Side-chain swaps in a minibinder for translocon-associated protein subunit beta

The target was translocon-associated protein subunit beta from Digenea, possibly just one domain of it.

Target sequence: MVLQVFFSCAFLFVTVSGQASDVARLAVSKQVLNEYIFQGKELTILYTIYNLHSSRPARDVELFDSYSDTEFIQIHGSKSARWPHISAGTNVTHAVVLLPQAAGTYNFTSATITYNLGDPSKTIIGEFLPSTSIVLTVFVSECMLIRLRLGLFWPFL

Starting binder: MLDYELVKPDGKIFAIFELVDNNGNIHQLNQERLSDDPEEVKREVEAMRKKVEEYKKKLEEEQSQ

Backbone model:
Amino acid sequence: MVLQVFFSCAFLFVTVSGQASDVARLAVSKQVLNEYIFQGKELTILYTIYNLHSSRPARDVELFDSYSDTEFIQIHGSKSARWPHISAGTNVTHAVVLLPQAAGTYNFTSATITYNLGDPSKTIIGEFLPSTSIVLTVFVSECMLIRLRLGLFWPFL
Amino acid sequence: MLDYELVKPDGKIFAIFELVDNNGNIHQLNQERLSDDPEEVKREVEAMRKKVEEYKKKLEEEQSQ
Repeated sequence: MVLQVFFSCAFLFVTVSGQASDVARLAVSKQVLNEYIFQGKELTILYTIYNLHSSRPARDVELFDSYSDTEFIQIHGSKSARWPHISAGTNVTHAVVLLPQAAGTYNFTSATITYNLGDPSKTIIGEFLPSTSIVLTVFVSECMLIRLRLGLFWPFL
Repeated sequence: MLDYELVKPDGKIFAIFELVDNNGNIHQLNQERLSDDPEEVKREVEAMRKKVEEYKKKLEEEQSQ
């Protein structure tokens, strides 16, 4: 048994009646890896898809995202990714590198996945809503960030 | 149908909602959370419930005209 499985299982408490229904439970994390984001500097987004089902694999998993192509130029990766399957209790990752074109604040839209549990006629559609705090702030420069921390300038004029 | 489940893989916190549309298709909504503080969860779950209701209305409009 892989050590990675122990770490995942240790945090997945099935004390819940989360065995309601025989439905695979995919959870998608969309995570910005940069601590601070600047226009014209690379921005990395990491997607992690967790299969929270105790025994059923998710099959034909496709991830789609819909960020603006004019506001974020794609440097590496793609808006979509596909996995033939994701084993029960495991996860997969996909990374995208973008180049923000202008400073400002942006609301990330939800990502969409589609998958099935072995019966392709019963495809499940997941819509992953952004949290109320998913707001992406893009600064003009590191100099602007320093001024903000010192209270010398409004960052979003 | 508007009930939710909290799950915590790898120390990340997710609220998961499941809906069945008028055609019988299953839609799964999840939202990653930053905190499991009970008071924050209570407030954010209520806000998320509104988003789920909006999503459900959108699906019904798209399916029924």

All structures and all gains or losses in binding described here were computed, and none was checked by measurement.

1. The first variant swapped D to E at position 10, in a binder loop. The starting design could not be placed reliably on the target, so D10 had no assignable contacts. The swap was predicted to be tolerated, but the slightly longer acid left the placement just as uncertain. The starting design remained the incumbent.

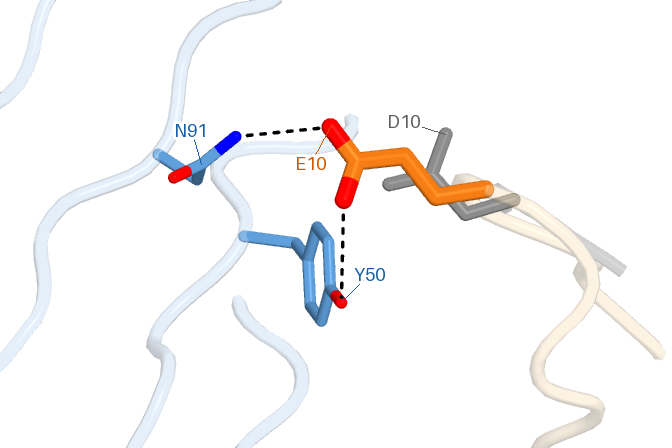
D to E at position 10 near target Y50 and N91, with the old binder laid onto the new pose, the old side chain gray, the new one orange and target residues blue. Dashes in these pictures mark polar contacts in a single prediction; the text goes by what most predictions agree on, which may be fewer bonds.

2. Next came E to R at position 5, in the binder's first strand, with E to L at position 32, in its third. Neither glutamate had a known partner. The pair was predicted to be neutral and was not kept. There was still no trustworthy binding mode to interpret.

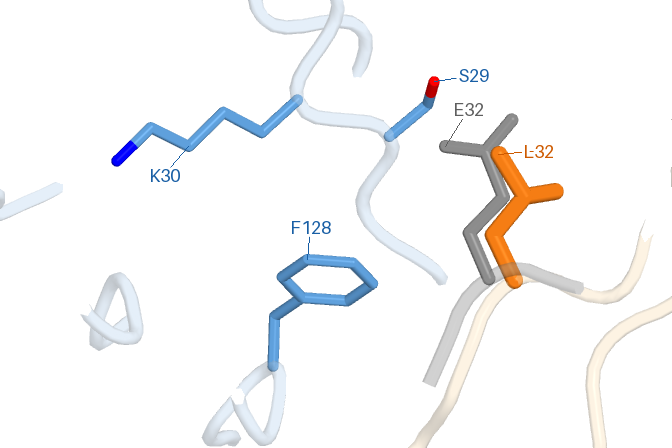
E to L at position 32, with target S29, K30 and F128.

3. This variant combined Q to N at position 31, in the third strand, with Y to W at position 55, in the helix. Again the old residues had no defined contacts. Predicted binding was essentially unchanged and the placement stayed unresolved, so both swaps were dropped.

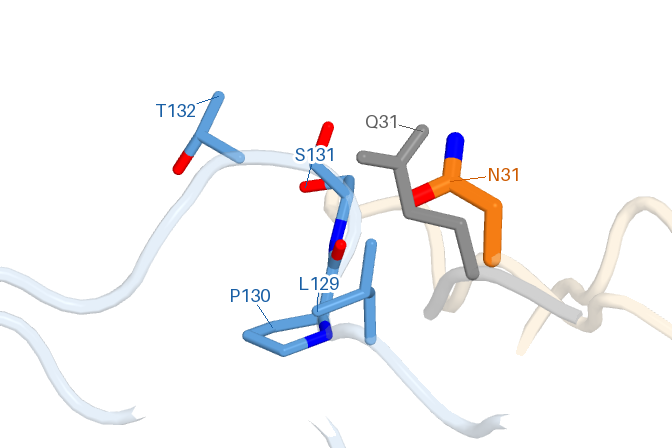
Q to N at position 31, with target L129, P130, S131 and T132.

4. R to L at position 33, in a loop, came with K to R at position 51, in the helix. What the old residues touched was unknown. The pair was predicted to be strongly advantageous and became the incumbent. The binder now had a defined pose, in which R51 hydrogen-bonded to the backbone of target P130 and packed against target T132, while L33 made no consistent contact. Arginine's guanidinium suits an exposed backbone carbonyl, but L33 may have helped indirectly, and neither swap was tested alone.

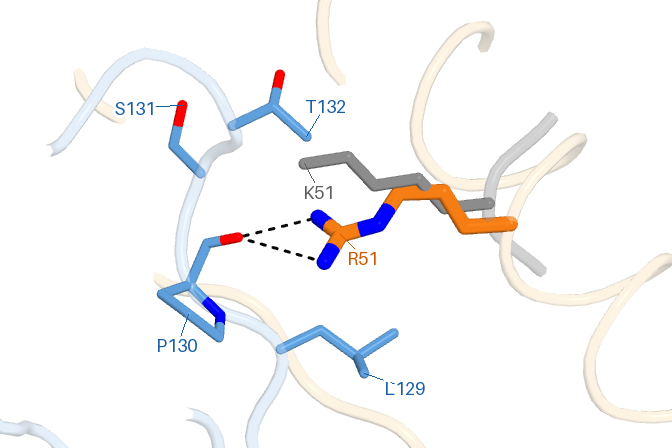
K to R at position 51, with target L129, P130, S131 and T132.

5. The swaps here were E to W at position 5 and R to D at position 51. E5 had formed a salt bridge with target R25, and R51 had held target P130 and T132. The prediction was severely damaging, and the variant was discarded. The pose shifted: W5 lay against target A20 and R25, D51 only grazed target L129, and binder L34 lost target I134. Giving up both a charge pair and a backbone hydrogen bond probably accounted for this, in unknown shares.

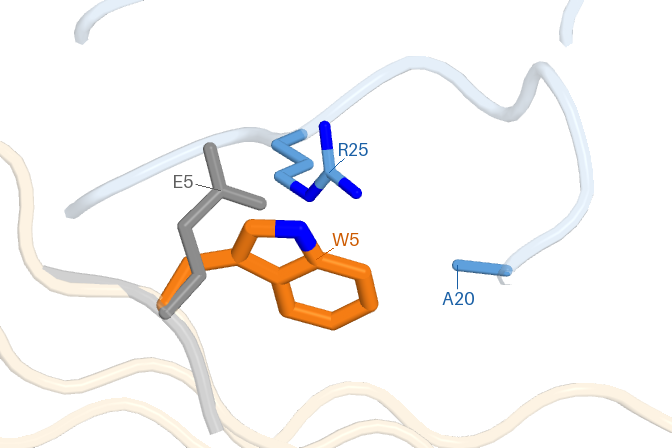
E to W at position 5 near target A20 and R25, with the old binder laid onto the new pose.

6. Two third-strand residues changed, Q to F at position 28 and N to H at position 30. Q28 had packed against target R25 and I124 and hydrogen-bonded to target Y115 and the A24 backbone. N30 had touched target A27 and F128 and bonded to the target V28 backbone. Predicted to be advantageous, this variant took over as incumbent.

Both positions kept their backbone hydrogen bonds to the target's I125 to L129 stretch. F28 gave up the side-chain bonds but added packing on target V23. H30 added packing on target V28 and E127 and another bond to the E127 backbone, and binder Q31 reached target S131. Fuller packing beside the paired strands plausibly helped, though the two swaps were not separated here.

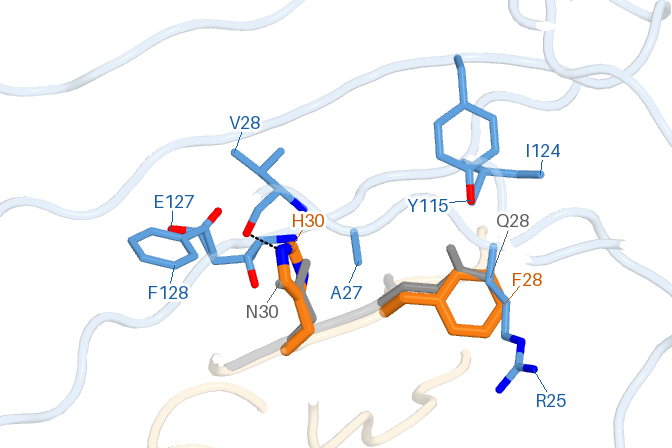
Q to F at position 28 and N to H at position 30, with target R25, A27, V28, Y115, I124, E127 and F128.

7. E to L at position 18 altered a second-strand residue that had only brushed target S21. The swap was predicted to be damaging and was not kept. L18 found no lasting partner on the target, and such sparse contacts did not explain the loss.

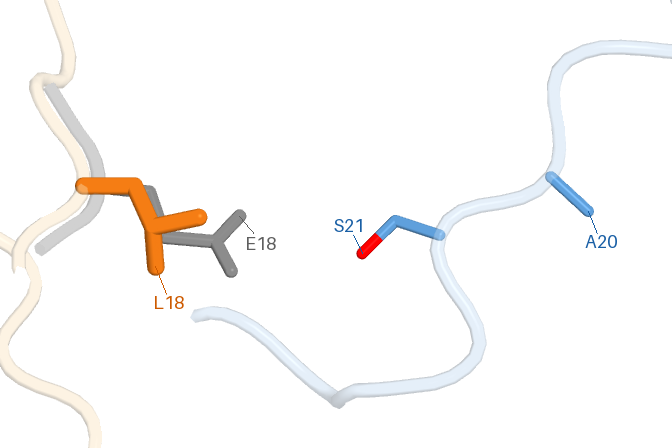
E to L at position 18, with target A20 and S21.

8. In the first strand, V to W at position 7 replaced a valine that rested on target L52. This was predicted to be advantageous, making the variant the new incumbent. W7 still packed on L52, while binder I16 gained packing on target R25 and binder E18 formed a salt bridge with it. The larger ring may have covered the leucine better and settled the neighbouring strand against R25.

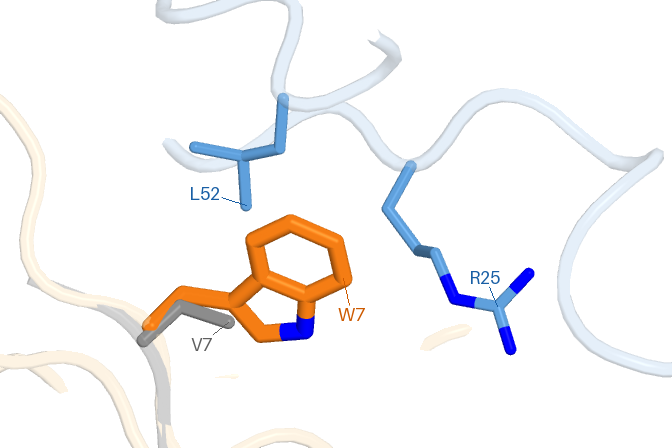
V to W at position 7, with target R25 and L52.

9. F to N at position 28 was paired with H to S at position 30. F28 had packed on target V23, R25 and I124, while H30 had covered target A27, V28 and F128 and made side-chain bonds to the target backbone. The pair was predicted to be heavily damaging and was rejected. The strand pairing survived and N28 bonded to target Y115, but both positions lost their packing. Binder I16 and Q31 also let go of target R25 and S131, respectively. The small polar side chains probably left too much surface uncovered.

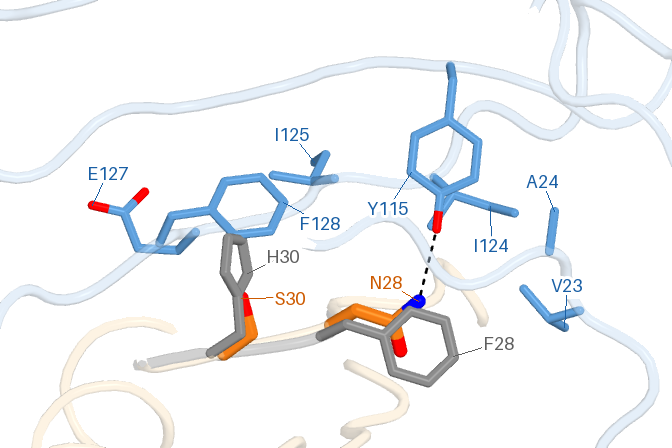
F to N at position 28 and H to S at position 30, with target V23, A24, Y115, I124, I125, E127 and F128.

10. L to A at position 29 shortened a third-strand side chain that lay against target L129. The predicted effect was damaging, so the incumbent stood. A29 still touched L129, but its surroundings rearranged. Binder Q31 lost that residue and binder L34 lost target S131 and I134, while binder H30, R51 and Y55 picked up contacts. That reshuffling may have mattered more than the smaller side chain itself.

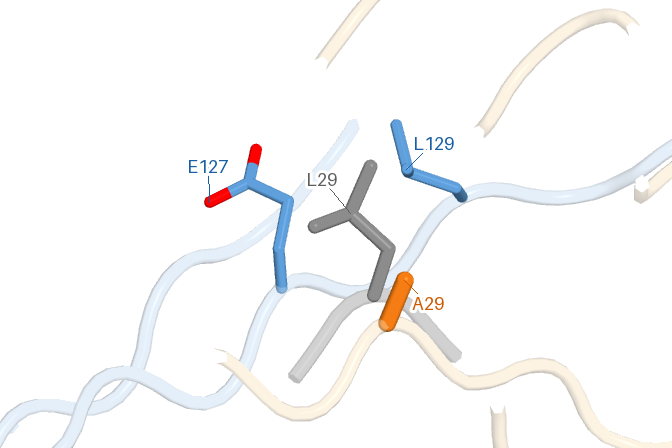
L to A at position 29, with target E127 and L129.

11. This variant carried I to Y at position 26 and E to L at position 32, at opposite ends of the third strand. I26 had packed on target V23 and I124, and E32 had hydrogen-bonded to target S29. Together the swaps were predicted to be tolerated, with no gain to carry forward. Y26 kept its backbone pairing with target I125 and traded I124 for target S21, while L32 only skimmed target S29 and F128. Gains and losses elsewhere may have cancelled out.

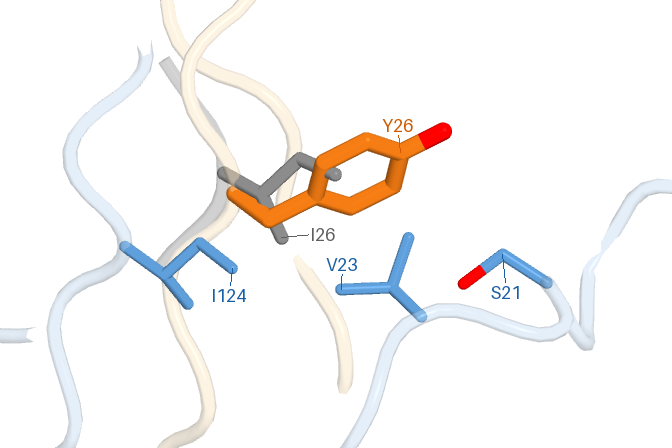
I to Y at position 26, with target S21, V23 and I124.

12. L to E at position 29 went in with H to V at position 30. L29 had leaned on target L129, and H30 on target A27, V28 and F128. This combination was predicted to be very damaging and was dropped. E29 sat against target E127, bringing two negative charges together. V30 retained only target A27 and the strand pairing, and binder L34 lost target I134. Charge repulsion was a likely contributor.

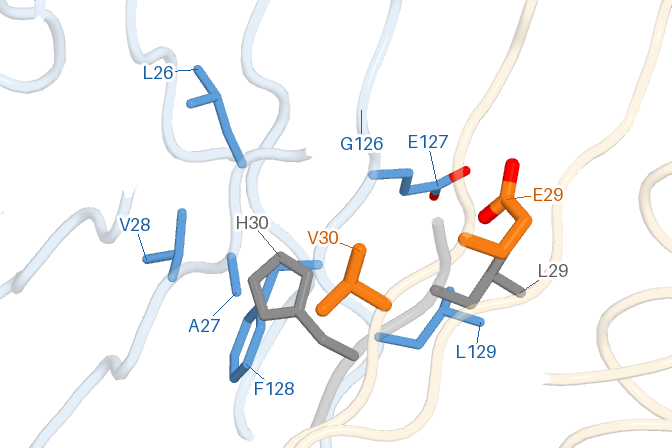
L to E at position 29 and H to V at position 30, with target L26, A27, V28, G126, E127, F128 and L129.

13. H to V at position 30 was then made alone, removing the ring that touched target A27, V28 and F128. It was predicted to be tolerated, and the incumbent stayed. V30 again kept A27 and the backbone bonds to target E127 and L129, which seemed to suffice. That pointed to E29 as the main problem in variant 12.

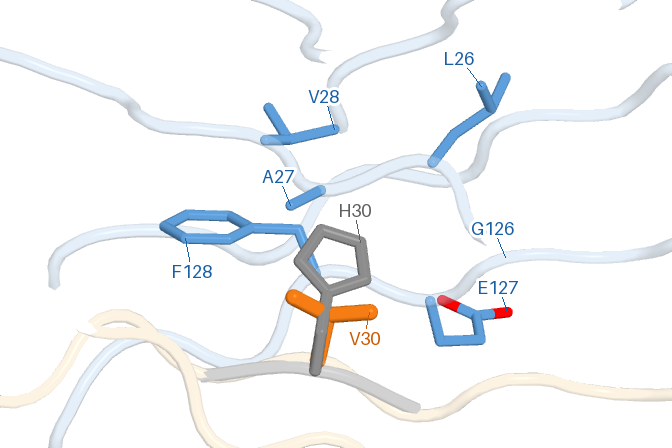
H to V at position 30, with target L26, A27, V28, G126, E127 and F128.

14. F to N at position 28 was combined with L to M at position 34, in the loop after the third strand. F28 had covered target V23, R25 and I124, and L34 had packed on target S131 and I134. A strongly damaging effect was predicted, and neither swap was kept. N28 bonded to target Y115 and the A24 backbone, much as the original glutamine had, but without glutamine's packing. M34 hardly reached I134. Polar bonds apparently could not replace the lost packing, although M34 may have shared the blame.

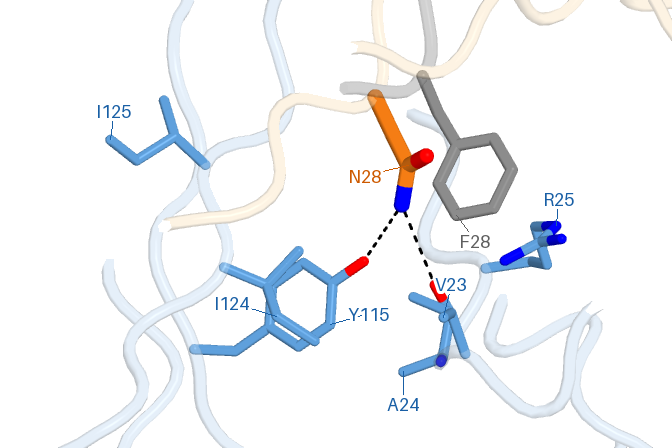
F to N at position 28, with target V23, A24, R25, Y115, I124 and I125.

15. E to S at position 32 replaced the glutamate that hydrogen-bonded to target S29. This single swap was predicted to be severely damaging and was rejected. S32 made only a glancing contact with target F128, and binder I16, I26 and L34 each lost a packing contact, though binder R51 gained target L129. The missing hydrogen bond was unlikely to be the whole reason, since leucine also lacked it in variant 11. The position may need a longer side chain to keep the strand seated.

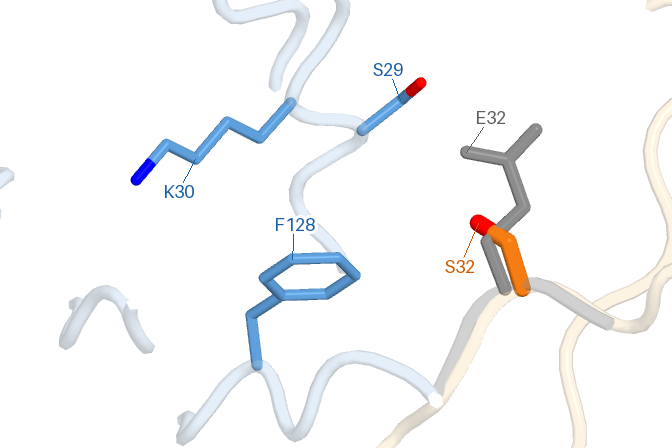
E to S at position 32, with target S29, K30 and F128.

16. H to S at position 30 was tried by itself, again replacing the histidine that lay over target A27, V28 and F128. The prediction showed it to be tolerated, leaving the incumbent in place. S30 kept only the backbone bonds to target E127 and L129. The histidine side chain therefore looked dispensable, which suggested that position 28 drove the loss in variant 9 and perhaps the gain in variant 6.

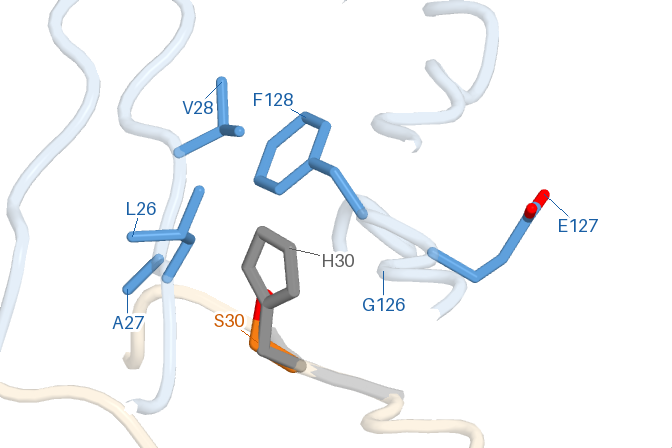
H to S at position 30, with target L26, A27, V28, G126, E127 and F128.

17. L to P at position 29 changed the leucine packed against target L129. It was predicted to be tolerated but was not adopted. P29 only lightly touched target E127 and L129, binder H30 gained target G126, and binder I26 lost target I124. Close packing on L129 thus seemed optional. Unlike alanine, proline preserved the contacts of binder L34, perhaps by restraining the backbone.

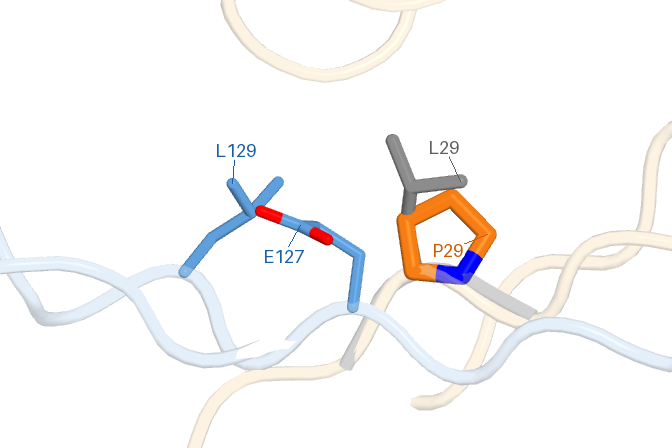
L to P at position 29, with target E127 and L129.

18. L to Q at position 34 altered the loop residue that rested on target S131 and I134. Predicted binding stayed about level, so the incumbent was retained. Q34 still packed on I134, suggesting that a polar side chain of similar reach could serve. This made N28 the likelier culprit in variant 14, although methionine was never tested alone.

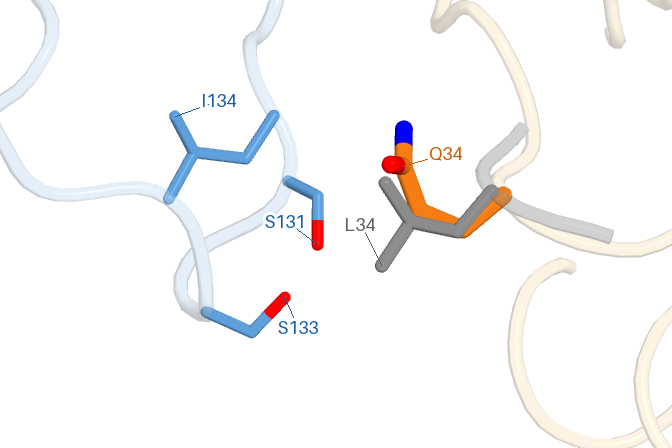
L to Q at position 34, with target S131, S133 and I134.

The best design was variant 8, which had a confidently modelled interface and was predicted to bind far better than the start. It carried V to W at position 7, Q to F at position 28, N to H at position 30, R to L at position 33 and K to R at position 51.

Final binder: MLDYELWKPDGKIFAIFELVDNNGNIHFLHQELLSDDPEEVKREVEAMRKRVEEYKKKLEEEQSQ

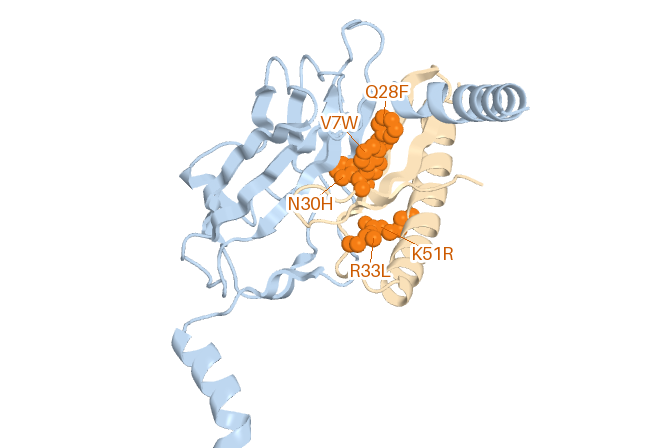
The final complex, with the target pale blue, the binder pale orange and the side chains that differ from the start as orange spheres.

The predictions favored a binder whose third strand paired through its backbone, at positions 26, 28 and 30, with target I125, E127 and L129. Along that strand they favored a large hydrophobic ring at position 28, over target V23, R25 and I124, and a side chain longer than serine at position 32, near target S29. Position 29 accepted leucine or proline, while positions 30 and 34 were more forgiving.

Around the strand, the preferred binder residues were tryptophan at position 7 on target L52, glutamates at positions 5 and 18 beside target R25, and arginine at position 51 by the target P130 backbone. The evidence for positions 5 and 51 came only from paired swaps. Binder P9, D10, K12 and F14 also gathered around target Y50, though their importance was not established.

The predictions argued against asparagine at position 28, alanine at 29, serine at 32 and leucine at 18. They also disfavored an acid at position 29, next to target E127, and the joint loss of the binder's E5 and R51.